# Side-chain changes in a nanobody modelled against a DUF6881 protein

The target was a DUF6881 domain-containing protein from Gammaproteobacteria, possibly just one domain of it.

Target sequence: MQYLKIKWLHEFEDEPVLIYSELTDDRSEIRKVEVFPNGDYGYAYDGGIKGTTQLSETPLPTEQEIASDPQFEPRVIAKEEFNGVWEKAVSS

Starting nanobody (VHH): EVQLVESGGGVVQPGGSLRLSCAASGFTFSYYVMYWYRQAAGIERELIARISRAGSANYVDSVKGRFTISRDNSENTMYLQMNSLRAEDTGLYYCAKNGKTDFYSLEGLIWGQGTLVTVSS

Co-folded model of the target and the binder:
Amino acid sequence: MQYLKIKWLHEFEDEPVLIYSELTDDRSEIRKVEVFPNGDYGYAYDGGIKGTTQLSETPLPTEQEIASDPQFEPRVIAKEEFNGVWEKAVSS
Amino acid sequence: EVQLVESGGGVVQPGGSLRLSCAASGFTFSYYVMYWYRQAAGIERELIARISRAGSANYVDSVKGRFTISRDNSENTMYLQMNSLRAEDTGLYYCAKNGKTDFYSLEGLIWGQGTLVTVSS
């Protein structure tokens, strides 16, 4: 398992500013949290979704590929950081 | 496979209007932020408008107040309503989606073939 936090720099009011992903070893996304500019959460997993948030239907590109677009600032994070935001998202 | 097909271009006089369409297929349209770009002769393609998944729009200053981007997720179609057209709006207009995958990246944008808009008297 690998955990990502991706900062998305944009001026939309209705797109996420932070994207958290839980990835299998082949980079298939199995959980996702989106944090919106107003502080709202979206989330997705194989059992359901909240809001507009959807799991990726394809393996995620590498951090290097993601970062090649300057709108995105990816970072590998610990499982504990992901689980913390997950618990906040699902209890909100 | 992903396809984007632009239509609605043509020849108009200054001050005229056109409505461009972008028909999308081969992917889940509602998952993607969508873009309009244009290219005048001798110039690189420029972003002119983008629309969020839920329909929030951003514009570059040169078209703001004259152009309106919209989308119909049930029809897999994006639109560009162009009003008060000027000679400098002449060019090839492209729709685009981001990402080689359904991730948000602009790297590897997928483009349509373009539709030509000519503004001349």

The target's site combined hydrophobic strand residues (I6, W8, I19, F72), the charged K32 and E34, and loops bearing F12 and the acidic D14, E15 and E57. Numbering is sequential along each chain, with no antibody scheme, and every mutation is the binder's. All structures and outcomes were computed, and none was checked by experiment.

1. Variant S52K with R53N showed a predicted loss in affinity. In the starting CDR2, S52 hydrogen-bonded to target D14, while R53 formed salt bridges with target E15 and E34. The variant could not be placed reliably, so lost charge pairing and crowding at position 52 were only plausible causes.

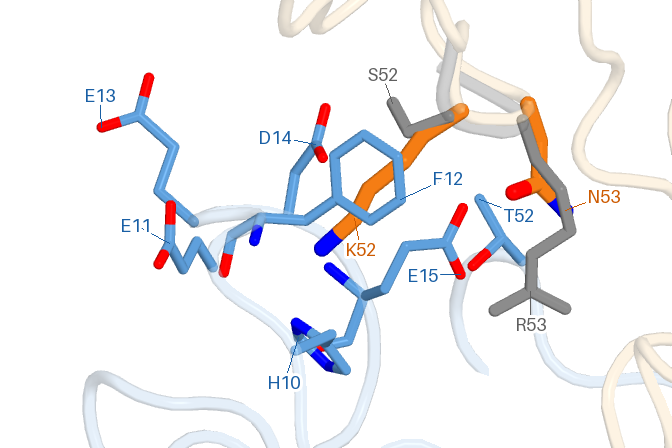
S52K and R53N on the earlier pose near target F12, D14 and E15, with old side chains gray, new ones orange and target residues blue. Throughout, dashed lines are the polar contacts of just the one model drawn; the description keeps to bonds found in a majority of the models.

2. Where Y104W and E107R were made, predicted affinity slipped. In CDR3, Y104 had rested against target I19 and F72, and E107 had no regular partner. With the new pose uncertain, the larger ring and the charge reversal both remained suspects.

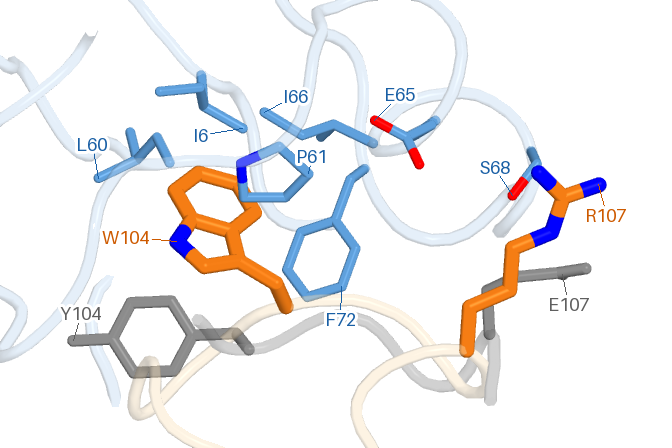
Y104W and E107R with target I6, L60, I66 and F72.

3. When F103L and L106H were introduced, the modelled complex was about as tight as before. In CDR3, L103 met target W8 where the phenylalanine had lacked steady contact, and position 106 went from grazing target D69 to grazing E65. Elsewhere, binder T101 gained packing on target E57 while binder V33 lost it on target E15, perhaps an even trade.

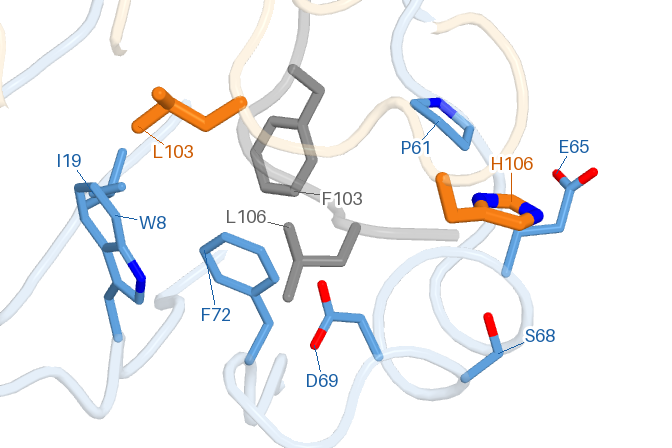
F103L and L106H with target W8, E65 and D69.

4. Introduced together, S52T and R53K were a setback for predicted binding. Both were conservative, keeping a hydroxyl and a positive charge beside the target's acidic loop, yet no dependable pose emerged. Shape may have mattered: threonine adds a branch, and lysine lacks arginine's broad hydrogen-bonding head.

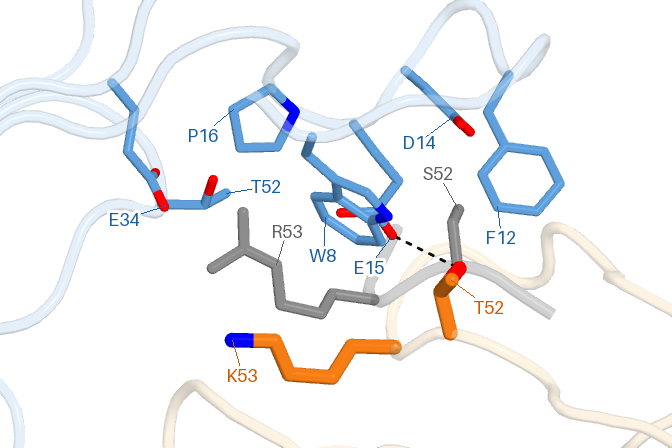
S52T and R53K with target F12, D14, E15 and E34.

5. Placed in the running best, K100Y and L106N appeared favorable to predicted binding. K100 had lacked a steady partner, but in a shifted pose the tyrosine lay against target I6, I19, L60, I66 and F72 and hydrogen-bonded to target S21. N106 made no lasting contact, so covering that hydrophobic patch was the likelier, though unproven, explanation. Both mutations were carried forward.

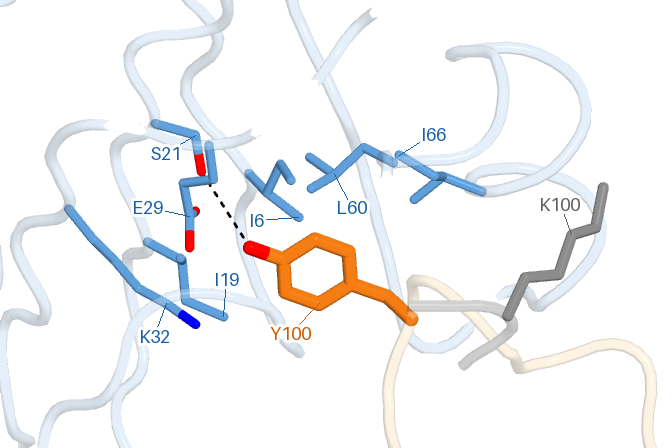
K100Y, with the old binder laid onto the new pose, near target I6, I19, S21 and L60.

6. Variant A54S with S56N showed essentially no change in computed affinity and was not kept. In CDR2, S54 added a hydrogen bond to target D14, while N56 retained its predecessor's bond to that aspartate but left target F12. Surface hydrogen bonds compete with water, which may have limited the return.

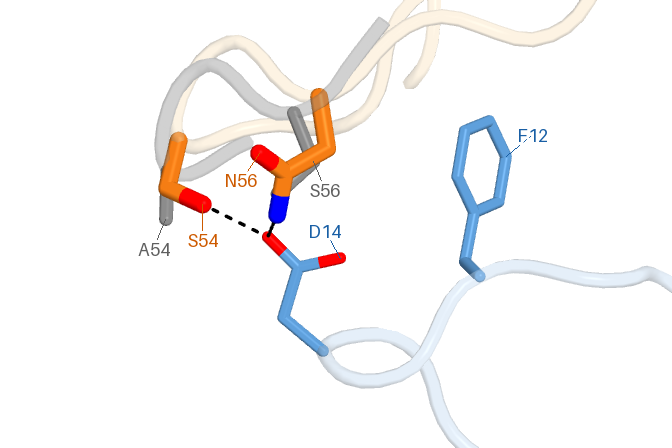
A54S and S56N with target F12 and D14.

7. Where T28H and Y100W were made, predicted affinity was roughly preserved. In CDR1, H28 kept the hydrogen bond to target E57 and added packing. W100 held only target I6 and F72 among the tyrosine's partners. Either another large aromatic sufficed here or histidine compensated; neither mutation was retained.

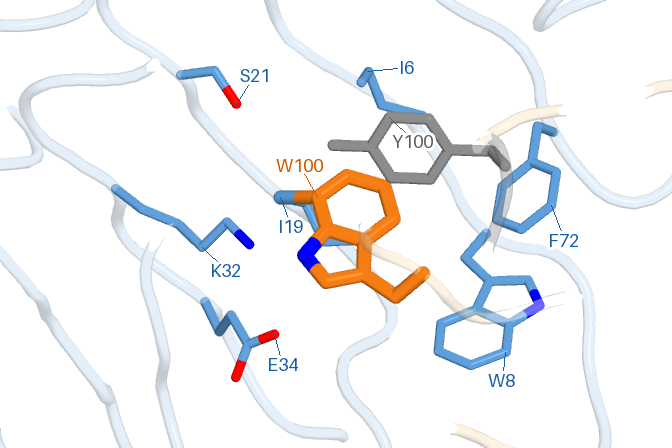
Y100W, with the old binder laid onto the new pose, near target I6, I19 and F72.

8. Introduced into this binder, S52T and Y100K were a severe setback for predicted binding. The geometry was unresolved, but lysine removed the ring covering the target's hydrophobic patch, and threonine may have crowded target F12 and E15.

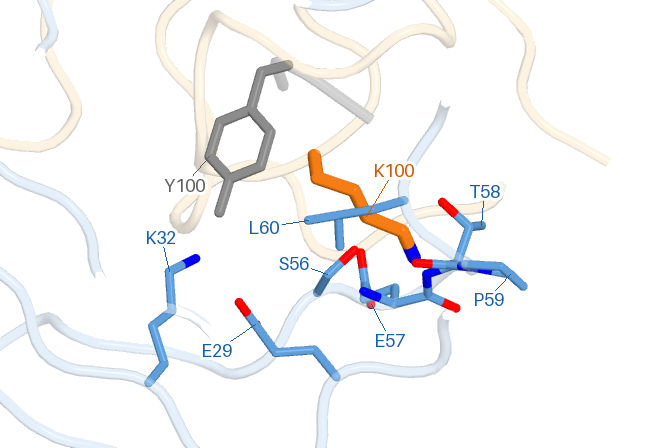
Y100K on the earlier pose near target K32, T58 and L60.

9. Y32S and Y100D, placed in the running best, seemed unfavorable to modelled binding. Y32 in CDR1 had hydrogen-bonded to target E57, which serine might not reach, and aspartate would be costly to bury where Y100 sat. No trustworthy pose was available to check either idea.

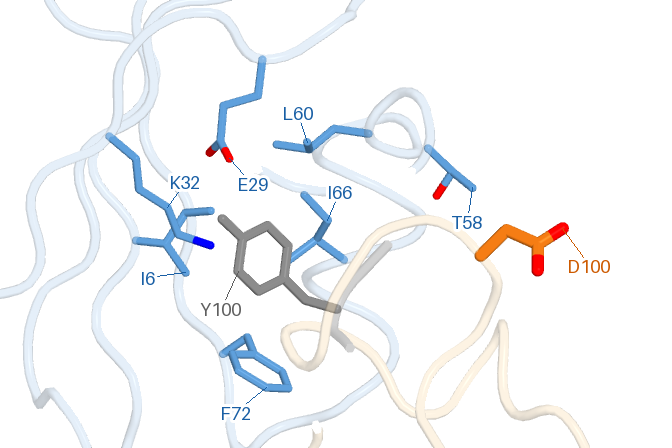
Y100D on the earlier pose near target I6, L60, I66 and F72.

10. Variant V33I with Y35I showed a gain in predicted affinity and became the running best. In CDR1, I33 kept target W8 and E15 but lost F12, while I35 gave up the tyrosine's faint touch on target W8 and Q71. These contacts did not explain the gain.

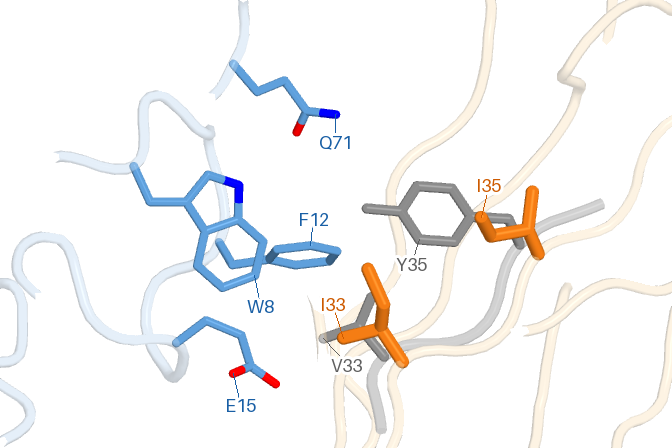
V33I and Y35I with target W8, F12, E15 and Q71.

11. Where I33V and T101P were made, predicted affinity climbed sharply, and both were kept. The restored valine regained target F12, while P101 only brushed target K32, S56 and L60, the last of which threonine had packed against. The pose shifted, with binder Y100 now hydrogen-bonding to target K32 and binder N98 to target Q71, though binder Y32 and R50 lost hydrogen bonds. Proline may have stiffened CDR3 into a useful shape, but it was not tested alone.

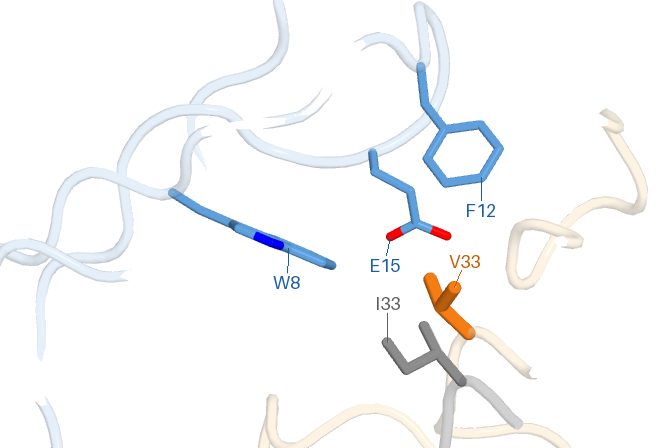
I33V with target W8, F12 and E15.

12. When Y100I and S105T were introduced, the modelled complex was far weaker. By now Y100 lay against target W8, I19, K32, E34 and F72, hydrogen-bonding to the charged pair. Isoleucine, shorter and nonpolar, kept only W8 and F72. Since T105 merely skimmed target D69, losing the tyrosine was the likelier cause.

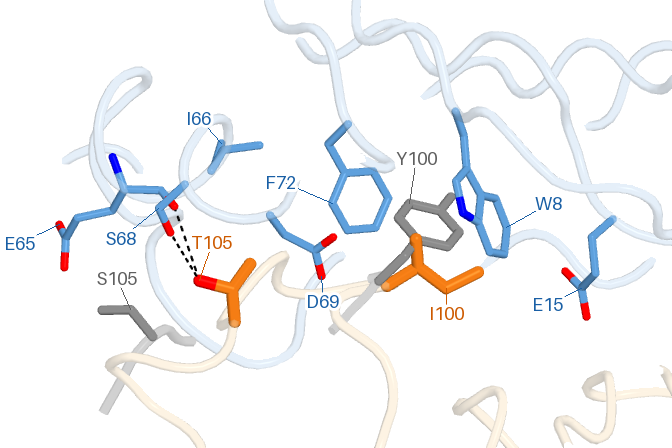
Y100I and S105T with target W8, D69 and F72.

13. Introduced together, Y100F and Y104P were a major setback for computed binding. F100 met target W8, P16 and I19 but, lacking a hydroxyl, made no bonds to target K32 and E34. Position 104 touched the target only lightly before and after, although proline could also have distorted CDR3.

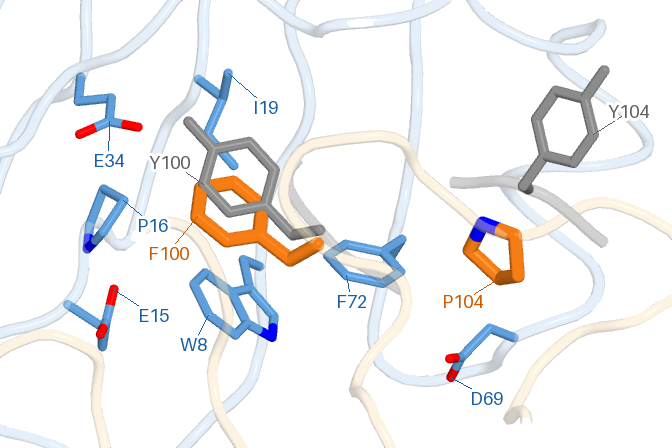
Y100F and Y104P with target W8, P16, I19, E34 and D69.

14. In the running best, S52G and R53W looked strongly unfavorable to predicted binding. No convincing arrangement was found, but glycine could not supply serine's hydroxyl to target D14, nor tryptophan the salt bridges to target E15 and E34.

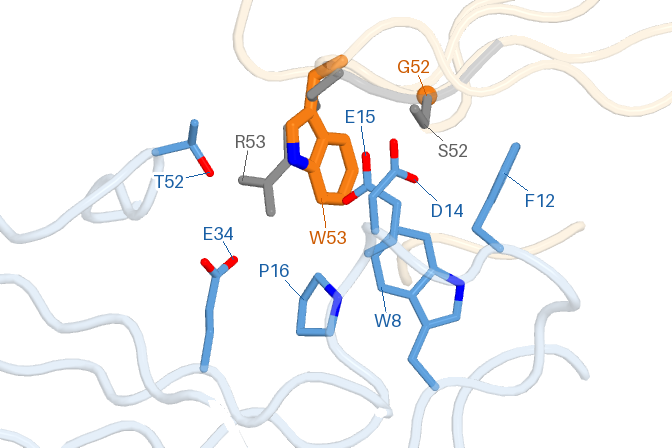
S52G and R53W on the earlier pose near target D14, E15 and E34.

15. Variant R50K with S52I showed a large loss in expected affinity. Both original residues had leaned on target F12. The new placement was uncertain, but isoleucine probably put nonpolar bulk where a small hydrogen-bond donor had suited target D14.

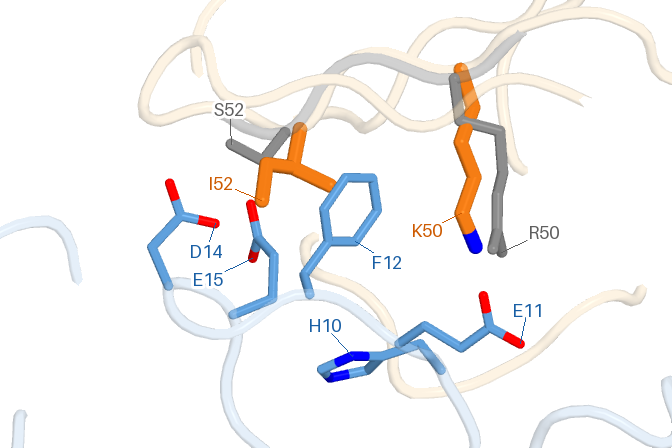
R50K and S52I on the earlier pose near target F12, D14 and E15.

16. Where G99D and Y104P were made, predicted affinity fell steeply. G99 had grazed target Q71 and F72, whereas D99 found no stable partner. The pose moved, and although P104 engaged target W8, Q71 and F72, CDR1 lost contacts with target W8, E15 and E57. Replacing glycine and adding proline may have reshaped CDR3 at its neighbor's expense.

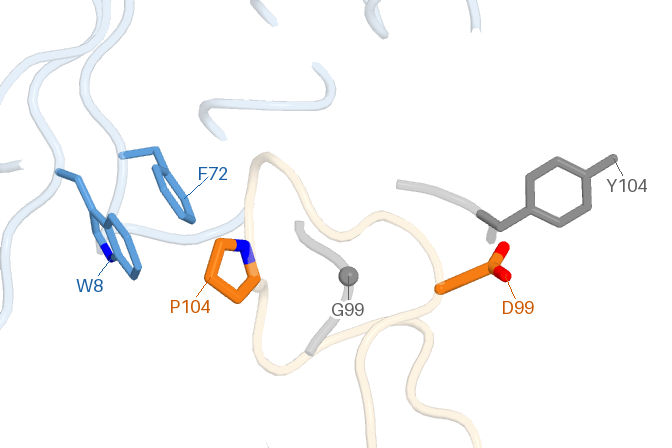
G99D and Y104P, with the old binder laid onto the new pose, near target W8 and F72.

17. When G99E and Y100R were introduced, the computed complex was much weaker. E99 made no steady contact, and R100 left the tyrosine's site to hydrogen-bond with target S56, T58 and P59. In the shifted pose, binder R53 also lost its salt bridge to target E34. The new polar contacts apparently could not repay these losses.

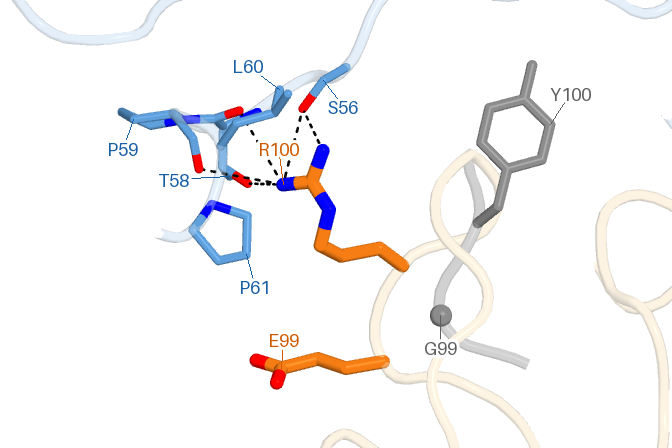
G99E and Y100R, with the old binder laid onto the new pose, near target S56, T58 and P59.

18. Introduced into this binder, G99F and Y100F were a heavy setback for predicted binding. F99 scarcely reached target I66 and F72, and F100 held only target I19. The bonds to target K32 and E34 again vanished, consistent with a role for tyrosine's hydroxyl, though losing the glycine may also have hurt.

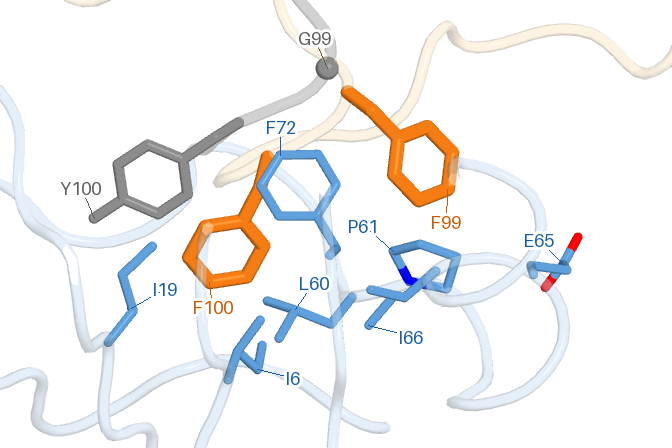
G99F and Y100F with target I19, I66 and F72.

19. Placed in the running best, R50P and R53N appeared unfavorable to modelled binding. P50 still rested on target F12, and N53 kept the backbone hydrogen bond to target E15. Arginine's packing and its salt bridges to target E15 and E34 were gone, a likely cause, although proline could also have strained the backbone.

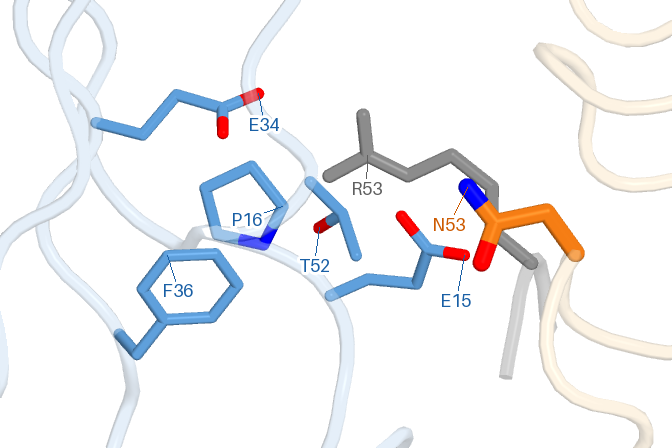
R53N with target E15 and E34.

The best design overall came from round 11. It carried Y35I, K100Y, T101P and L106N, had a confidently modelled interface, and was predicted to bind far better than the start.

Final sequence: EVQLVESGGGVVQPGGSLRLSCAASGFTFSYYVMIWYRQAAGIERELIARISRAGSANYVDSVKGRFTISRDNSENTMYLQMNSLRAEDTGLYYCAKNGYPDFYSNEGLIWGQGTLVTVSS

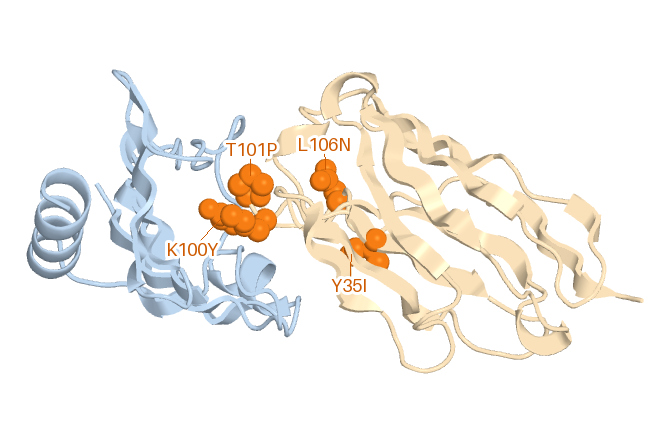
The final complex, with the target pale blue, the binder pale orange and side chains that differ from the start as orange spheres.

Against this target, the predictions favored tyrosine at binder position 100, with its ring on target W8, I19 and F72 and hydrogen bonds to target K32 and E34. Tryptophan was tolerated in an earlier pose, but every other replacement came with a loss. Around it they favored G99 and P101, with F103 covering target I6, L60, P61, I66 and F72. In CDR2 they favored a small hydroxyl-bearing S52 for target D14 and arginine at 53 for target E15 and E34. Binder V33, R50 and N58 gathered around target F12, while binder T28 and Y31 held target E57.

Because mutations came in pairs, these preferences remained inferences. The predictions argued against charge at 100, bulk or charge at 99, proline at 104, and even conservative replacement of the S52 and R53 pair.